Biochemist: The target is a DinB-like domain-containing protein from Dyadobacter.

Target sequence: MDRTQLLDALDQTERDFSTLLAAFQPAQVNVVPFEGSWTAGQVAEHILMAESGIPETLLGSTTETQRPVGQYVPVIESIFLDFSAKYEAPEFIIPSDGPHNQQELLEAFTAERAEIRRIAAEEDLSLTCTDFEFPQIALLTRWEWLQFVLCHSIRHTRQLRNIFEKVTAQEEAL

Starting minibinder sequence: QRRAENYRYFYIPLGDEVVVFLIRRTGGERRRVSLALNAESARELEAAFAADDDAVDAFIEREEQ

Modelled complex:
């Protein structure tokens, strides 16, 4: 994958998540699809929270990379793209209970992705970000953090699709 | 309601754990910490956020030991 392919993937993952979130009726955004599950609004809030930290991480302290720039991409992929793992999130530091506003979430997500895309287009992606270590992995390069953004949003888009299918099925059964 | 007003965070659920990235804004300096927490420790962090910044600092020190 090169920079052009990365930018295309950022655009595609943004479209996939946004289109799916926009397909919910506004009230459906706050429906719990099954016991122990997040709502669509909670999934969107979580992805916004995670991605809102990325620009500061990418633009923070950096150093020259002393390893292959994408060395940990396969680890990141194995973590987030293994869909055999259960989707149900146990109670952790959880998103707010809502009610979530669909349009506000869509606008915030799009604005955040525009900032991430600008950084991905303009900065040296080979540098190592030193402000945070990803626990149990390493200090990641800008390239690897952007791969995290892709993989994380792919996983949550799949989660959101499952929620959409369940919420839509509930209404049709009525 | 959270009372640790000088902390921001983001987190990533990861199996039975959560990876949390914490940023404290204090004047011109920023404290940056990342942790992998089990469900019990994550609830303790949530309680610390509800208390104050010092409670979050104390939690971080315990986890980093």
């Amino acid at each position: 994958m090169d920079r052009t392919q990365l930018l295309d993937a950022l655009d595609q993952t943004e479209r996939d998540f946004s289109t799916l979130l926009a397909a919910f009726q506004p009230a459906q955004v706050n429906v719990v699809p099954f016991e122990g599950s997040w709502t669509a609004g909670q999934v969107a809030e979580h992805i916004l929270m995670a991605e809102s930290g990325i620009p500061e991480t990418l633009l923070g302290s950096t150093t020259e990379t002393q390893r292959p720039v994408g060395q940990y991409v396969p680890v990141i992929e194995s973590i987030f793209l293994d869909f055999s793992a259960k989707y149900e999130a146990p109670e952790f530091i959880i998103p707010s209970d809502g009610p979530h506003n669909q349009q506000e979430l869509l606008e915030a997500f799009t604005a955040e992705r525009a900032e991430i895309r600008r950084i991905a287009a303009e900065e040296d992606l080979s540098l190592t970000c030193t402000d945070f270590e990803f626990p149990q992995i390493a200090l990641l390069t800008r390239w690897e953090w952007l791969q995290f953004v892709l993989c994380h949003s792919i996983r949550h888009t799949r989660q959101l699709r499952n929620i959409f299918e369940k919420v839509t099925a509930q209404e049709e059964a009525l | 309601q959270r009372r640790a007003e000088n902390y921001r965070y983001f987190y990533i659920p990861l199996g039975d754990e959560v990876v949390v990235f914490l940023i404290r804004r204090t004047g011109g300096e920023r404290r940056r910490v990342s942790l992998a927490l089990n469900a019990e420790s994550a609830r303790e962090l949530e309680a610390a956020f509800a208390a104050d910044d010092d409670a979050v600092d104390a939690f971080i020190e315990r986890e980093e030991q």

Structural biologist: All structures and binding effects here are predictions, not measurements, and may be mistaken.

Biochemist: The first design is F10E+E17M+V18T. Binder F10 packs against target M49, A50, G53 and F132, E17 grazes target F92 and Q136, and V18 rests on target F92. What happens?

Structural biologist: It is predicted to bind more weakly. The binder shifts, with E10 hydrogen-bonding to target H46 and H152, M17 meeting target Q136, and T18 losing steady contact. Polar groups probably substitute poorly on these greasy surfaces.

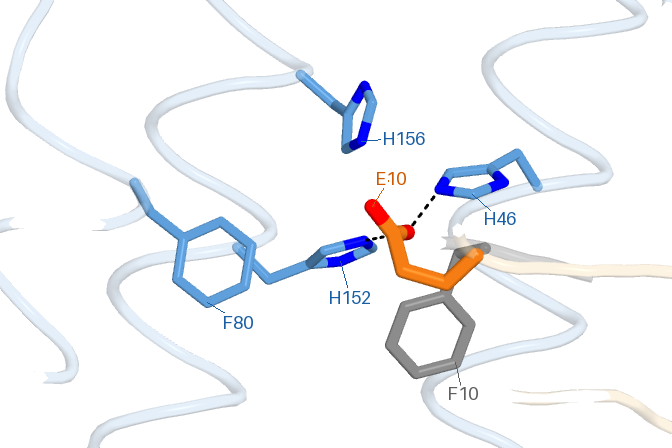
F10E near target H46, F80, H152 and H156, with the old binder overlaid on the new pose (old side chain gray, new orange, target blue). Each close-up shows one of several predicted models, with close polar atoms joined by dashes; some don't hold up in repeat predictions, and the text doesn't count them.

Biochemist: Back on the starting binder, what about L14I+L45A+E46V? L14 sits against target I79 and F80, L45 has no lasting contact, and E46 brushes target F92 and I94.

Structural biologist: Predicted binding is greatly reduced. No reliable pose emerges, so contacts cannot explain it. Alanine and valine might unsettle the binder's first helix.

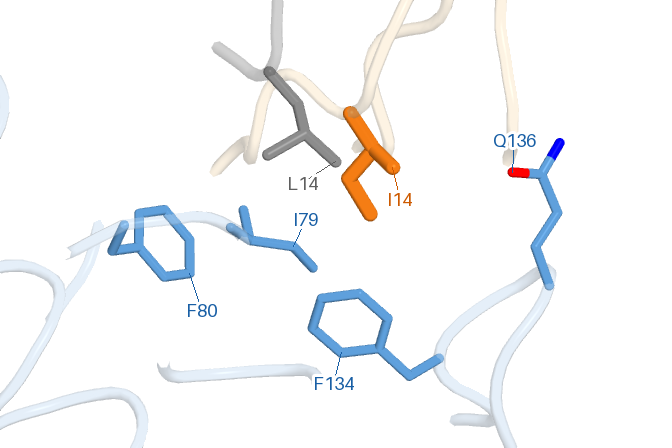
L14I beside target I79, F80, F134 and Q136.

Biochemist: And P13I+E46N? Binder P13, in the first strand, lies against target H46, while E46 skims target F92 and I94.

Structural biologist: The pair is predicted to be beneficial and becomes the running best. I13 only grazes target W38, H46 and F80, and N46 target I94, so new contacts explain little. Isoleucine may suit the strand better than proline, which lacks a backbone NH.

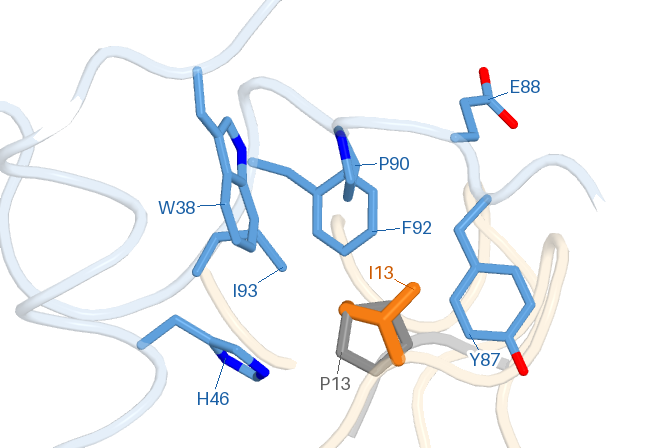
P13I among target W38, H46, F92 and I93.

Biochemist: Next is Y11M+L14F+S34A. Binder Y11 hydrogen-bonds to target H46 and packs there and on target M49 and I94. L14 touches target F80, and S34 bonds to target E133's backbone beside P135.

Structural biologist: This is expected to be a much weaker binder. M11 meets target M49 and I93, and F14 target I79, F80 and F134, while A34 keeps only target P135. Losing serine's hydrogen bond may contribute.

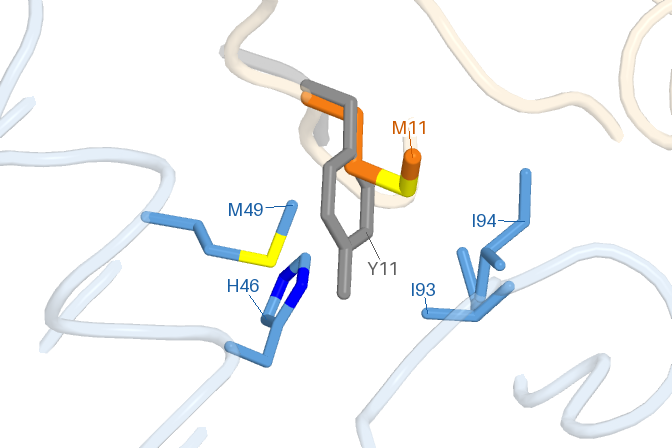
Y11M with target H46, M49, I93 and I94.

Biochemist: How about Y11N+L14I+R32T? Binder Y11 and L14 start as just described. R32 forms salt bridges with target E56 and D131 and packs on target D131 and F132.

Structural biologist: It is predicted to bind more tightly, making it the running best. N11 contacts little, but I14 reaches target I79, F80 and F134. T32 bonds to target D131's backbone, and binder R30 now pairs with that aspartate. Branched isoleucine and threonine may favor their strands, and L14I now looks a less likely cause of the earlier setback.

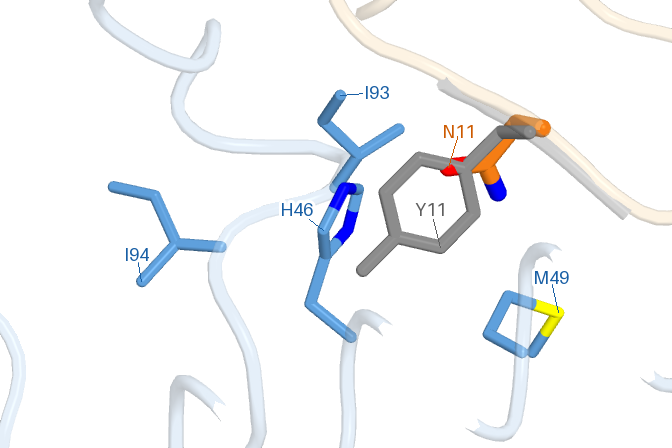
Y11N near target H46, M49, I93 and I94.

Biochemist: What does F10L+L35F+N46F do? Binder F10 covers target M49, A50, G53 and F132, L35 brushes target P135, and N46 rests on target F92.

Structural biologist: The combination is predicted to be very harmful. F46 adds target I93 and F35 still only skims target P135, but L10 retains just target G53. Leucine probably cannot cover the surface that the flat ring does.

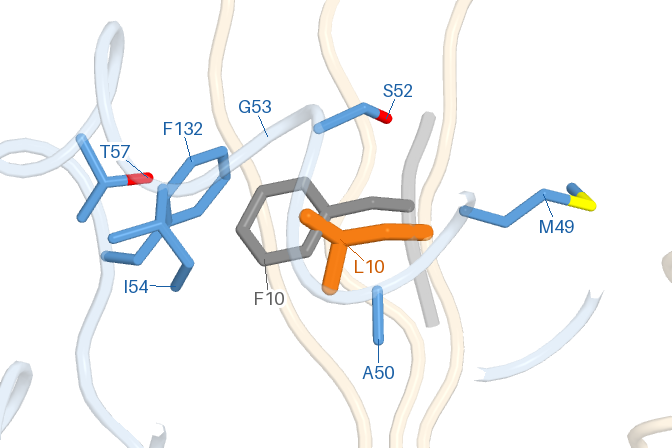
F10L beside target M49, A50, G53 and F132.

Biochemist: Consider A36L+R43W+E64Q. Binder A36 touches target P135, R43 grazes target E91 and F92, and E64 has no regular partner.

Structural biologist: Predicted binding is improved, and this becomes the running best. L36 spans target P135 and Q136, W43 packs against target F92, and Q64 stays clear. Extra nonpolar contact on two loops is a plausible reason, though no replacement is isolated.

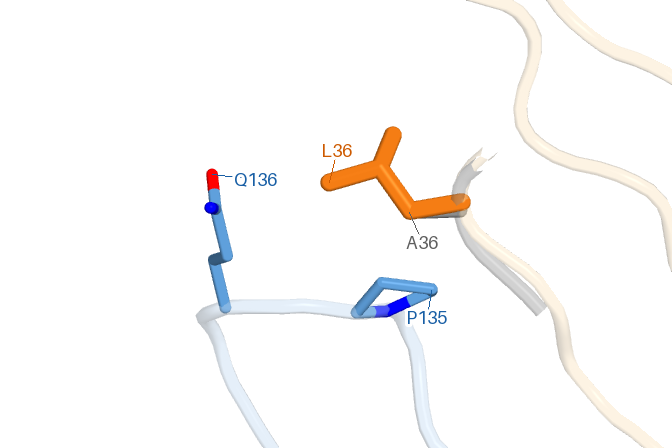
A36L with target P135 and Q136.

Biochemist: And N11L+V18W+A39S? Binder N11 skims target H46, M49 and A50, V18 sits on target F92 and I93, and A39 on target F92.

Structural biologist: These are predicted to be deleterious. L11 gains target M49 and I94, but W18 makes only glancing contact and S39 nothing lasting. Target F92 may favor compact, nonpolar partners at those two positions.

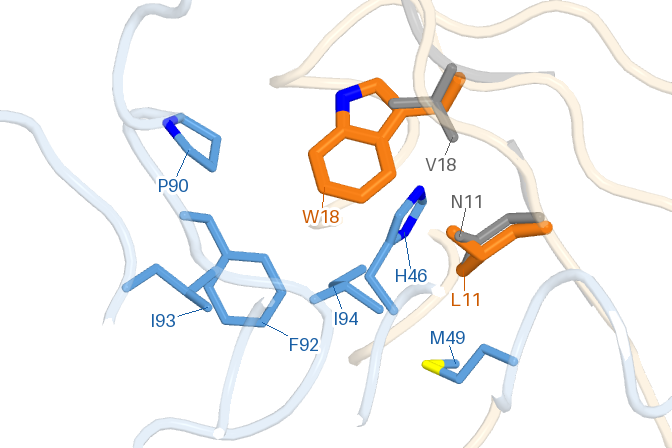
N11L and V18W around target M49, F92, I93 and I94.

Biochemist: Then comes V18F+I23G+W43K. Binder V18 contacts target F92 and I93, I23 target E56 and F132, and W43 target F92.

Structural biologist: It is predicted to bind far more weakly. Without a dependable pose I can only infer why: glycine may loosen the strand, while lysine gives up an aromatic contact.

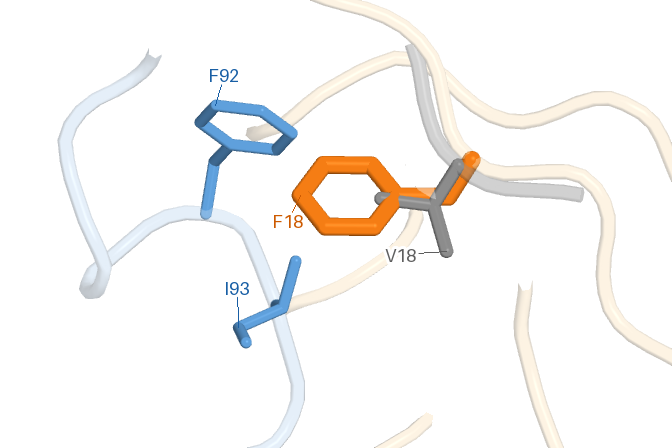
V18F by target F92 and I93, overlaid on the earlier design's pose.

Biochemist: What of R8E+F21L+F49V? Binder R8 pairs with target E56, F21 nestles among target F132, F134, P135 and W145, and F49 has no steady target contact.

Structural biologist: Predicted binding is sharply reduced, and the placement is uncertain. E8 could repel target E56, and leucine may underfill the aromatic cluster.

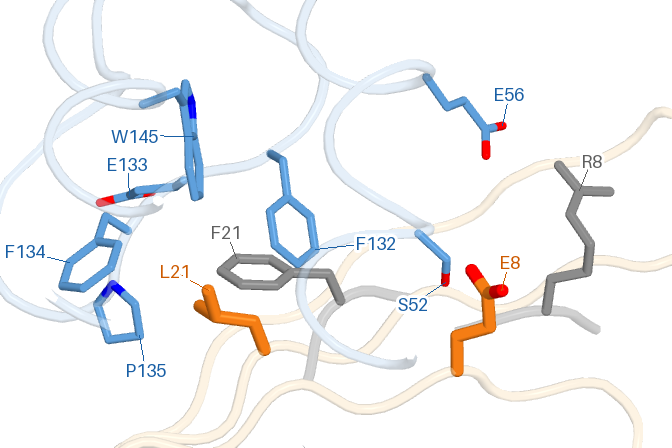
F21L and R8E with target E56, F132, F134, P135 and W145.

Biochemist: Suppose it is E17D+F21L+L45R, with binder F21 in that cluster, E17 brushing target F92, and L45 off the interface?

Structural biologist: This too is expected to be a far weaker binder, with no trustworthy pose. The shared F21L is a suspect, although R45 could disturb the binder's fold.

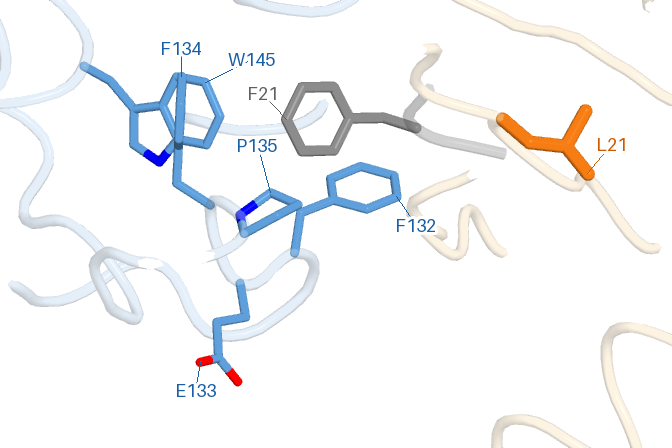
F21L near target F132, F134, P135 and W145, overlaid on the earlier design's pose.

Biochemist: And I12A+F21R? Besides F21's contacts, binder I12 packs against target F80, F134 and F148.

Structural biologist: The pair is predicted to be strongly deleterious. No convincing complex forms, perhaps because alanine leaves a gap and arginine brings charge among the rings.

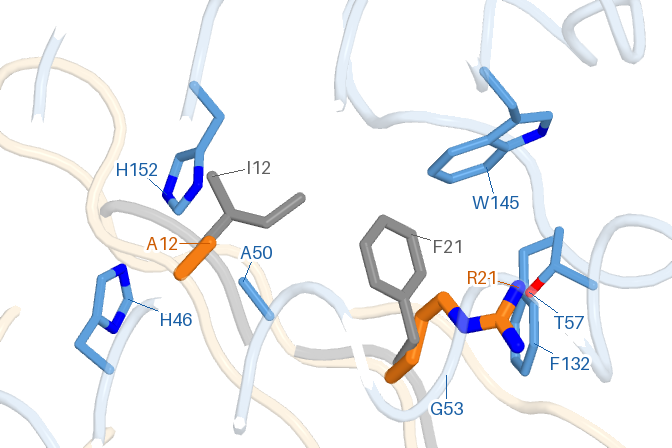
F21R and I12A with target H46, F132, W145 and H152, overlaid on the earlier design's pose.

Biochemist: How does T32R+S34A fare? Binder T32 and S34 hydrogen-bond to the backbones of target D131 and E133, respectively.

Structural biologist: It is predicted to bind more weakly. R32 regains its salt bridges to target E56 and D131, but binder R30 loses its bridge to D131, and both backbone bonds disappear. Small hydroxyl side chains seem to suit this target strand better.

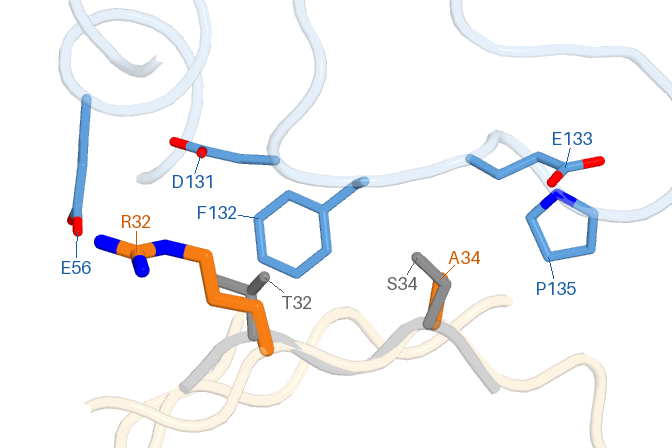
T32R and S34A along target E56, D131, E133 and P135.

Biochemist: What about V19Y+F21Q? Binder V19 lies on target P135, beside F21's aromatic cluster.

Structural biologist: Predicted binding is greatly reduced, with no reliable pose to inspect. Glutamine is probably a poor match for the rings, and tyrosine may crowd target P135.

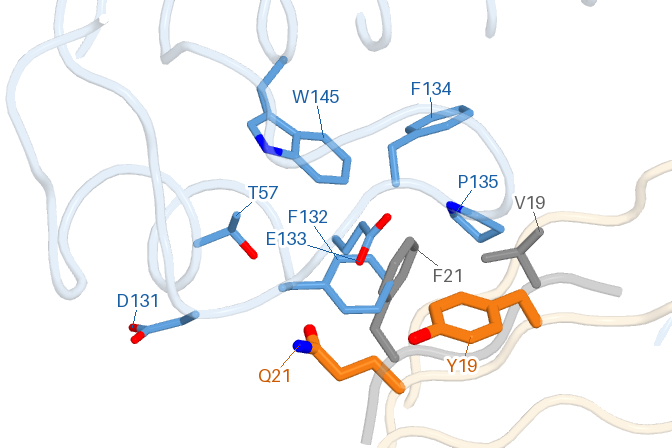
F21Q and V19Y near target F132, F134, P135 and W145.

Biochemist: Take L22Y+R30S+S34N. Binder L22 grazes target F132, R30 bridges to target E56 and D131, and S34 bonds to target E133's backbone.

Structural biologist: They are predicted to be very harmful. The pose is unresolved, but serine cannot supply R30's charge, and asparagine may not reproduce S34's bond.

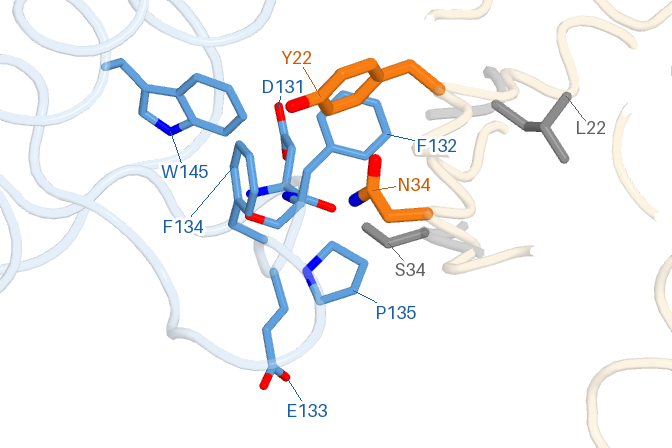
S34N and L22Y by target F132, E133 and P135, overlaid on the earlier design's pose.

Biochemist: And V19H+F21V+L22R? Binder V19 rests on target P135, F21 fills the cluster, and L22 brushes target F132.

Structural biologist: It is expected to be a much weaker binder, again without a credible pose. Valine is likely too small at 21, though either companion could contribute.

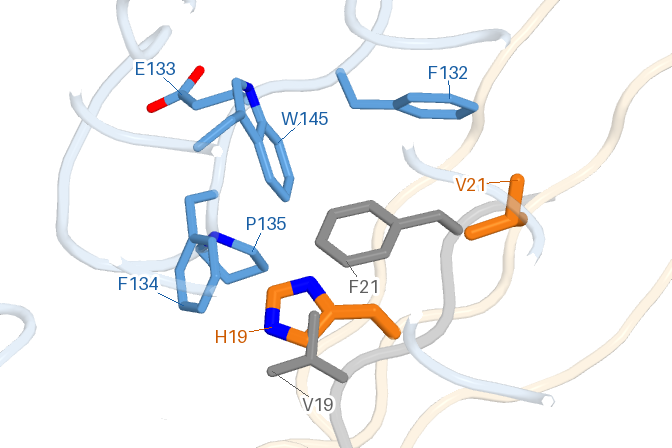
F21V and V19H near target F132, F134, P135 and W145, overlaid on the earlier design's pose.

Biochemist: Which design is best overall?

Structural biologist: The one combining P13I+E46N, Y11N+L14I+R32T and A36L+R43W+E64Q. It is predicted to bind far more tightly than the start, with a confidently modelled interface.

Final sequence: QRRAENYRYFNIIIGDEVVVFLIRRTGGERRTVSLLLNAESAWELNAAFAADDDAVDAFIEREQQ

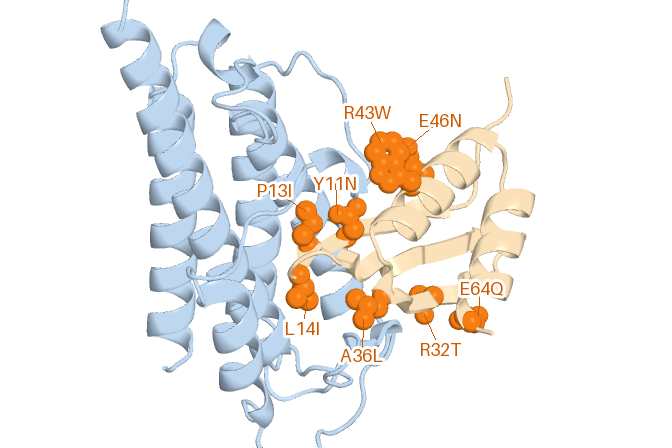
The final complex, target pale blue and binder pale orange, with side chains that differ from the start as orange spheres.

Biochemist: What does this target want from a binder?

Structural biologist: The predictions favor a hydrophobic sheet face. Binder F10 covers target M49, A50, G53 and F132, while F21 sits among target F132, F134, P135 and W145. Isoleucines at binder 12, 13 and 14 meet the surface around target H46, F80 and F134. Target F92 takes compact V18 and A39 plus aromatic W43, and target P135 takes V19 and L36.

For polar contacts, they favor binder R8 and R30 facing target E56 and D131, with small hydroxyls at binder 32 and 34 bonding to the target's backbone. They disfavor designs that replace F10 or F21, make V18 bulky or polar, or remove S34's hydroxyl. Since replacements always come in groups, each individual preference remains an inference.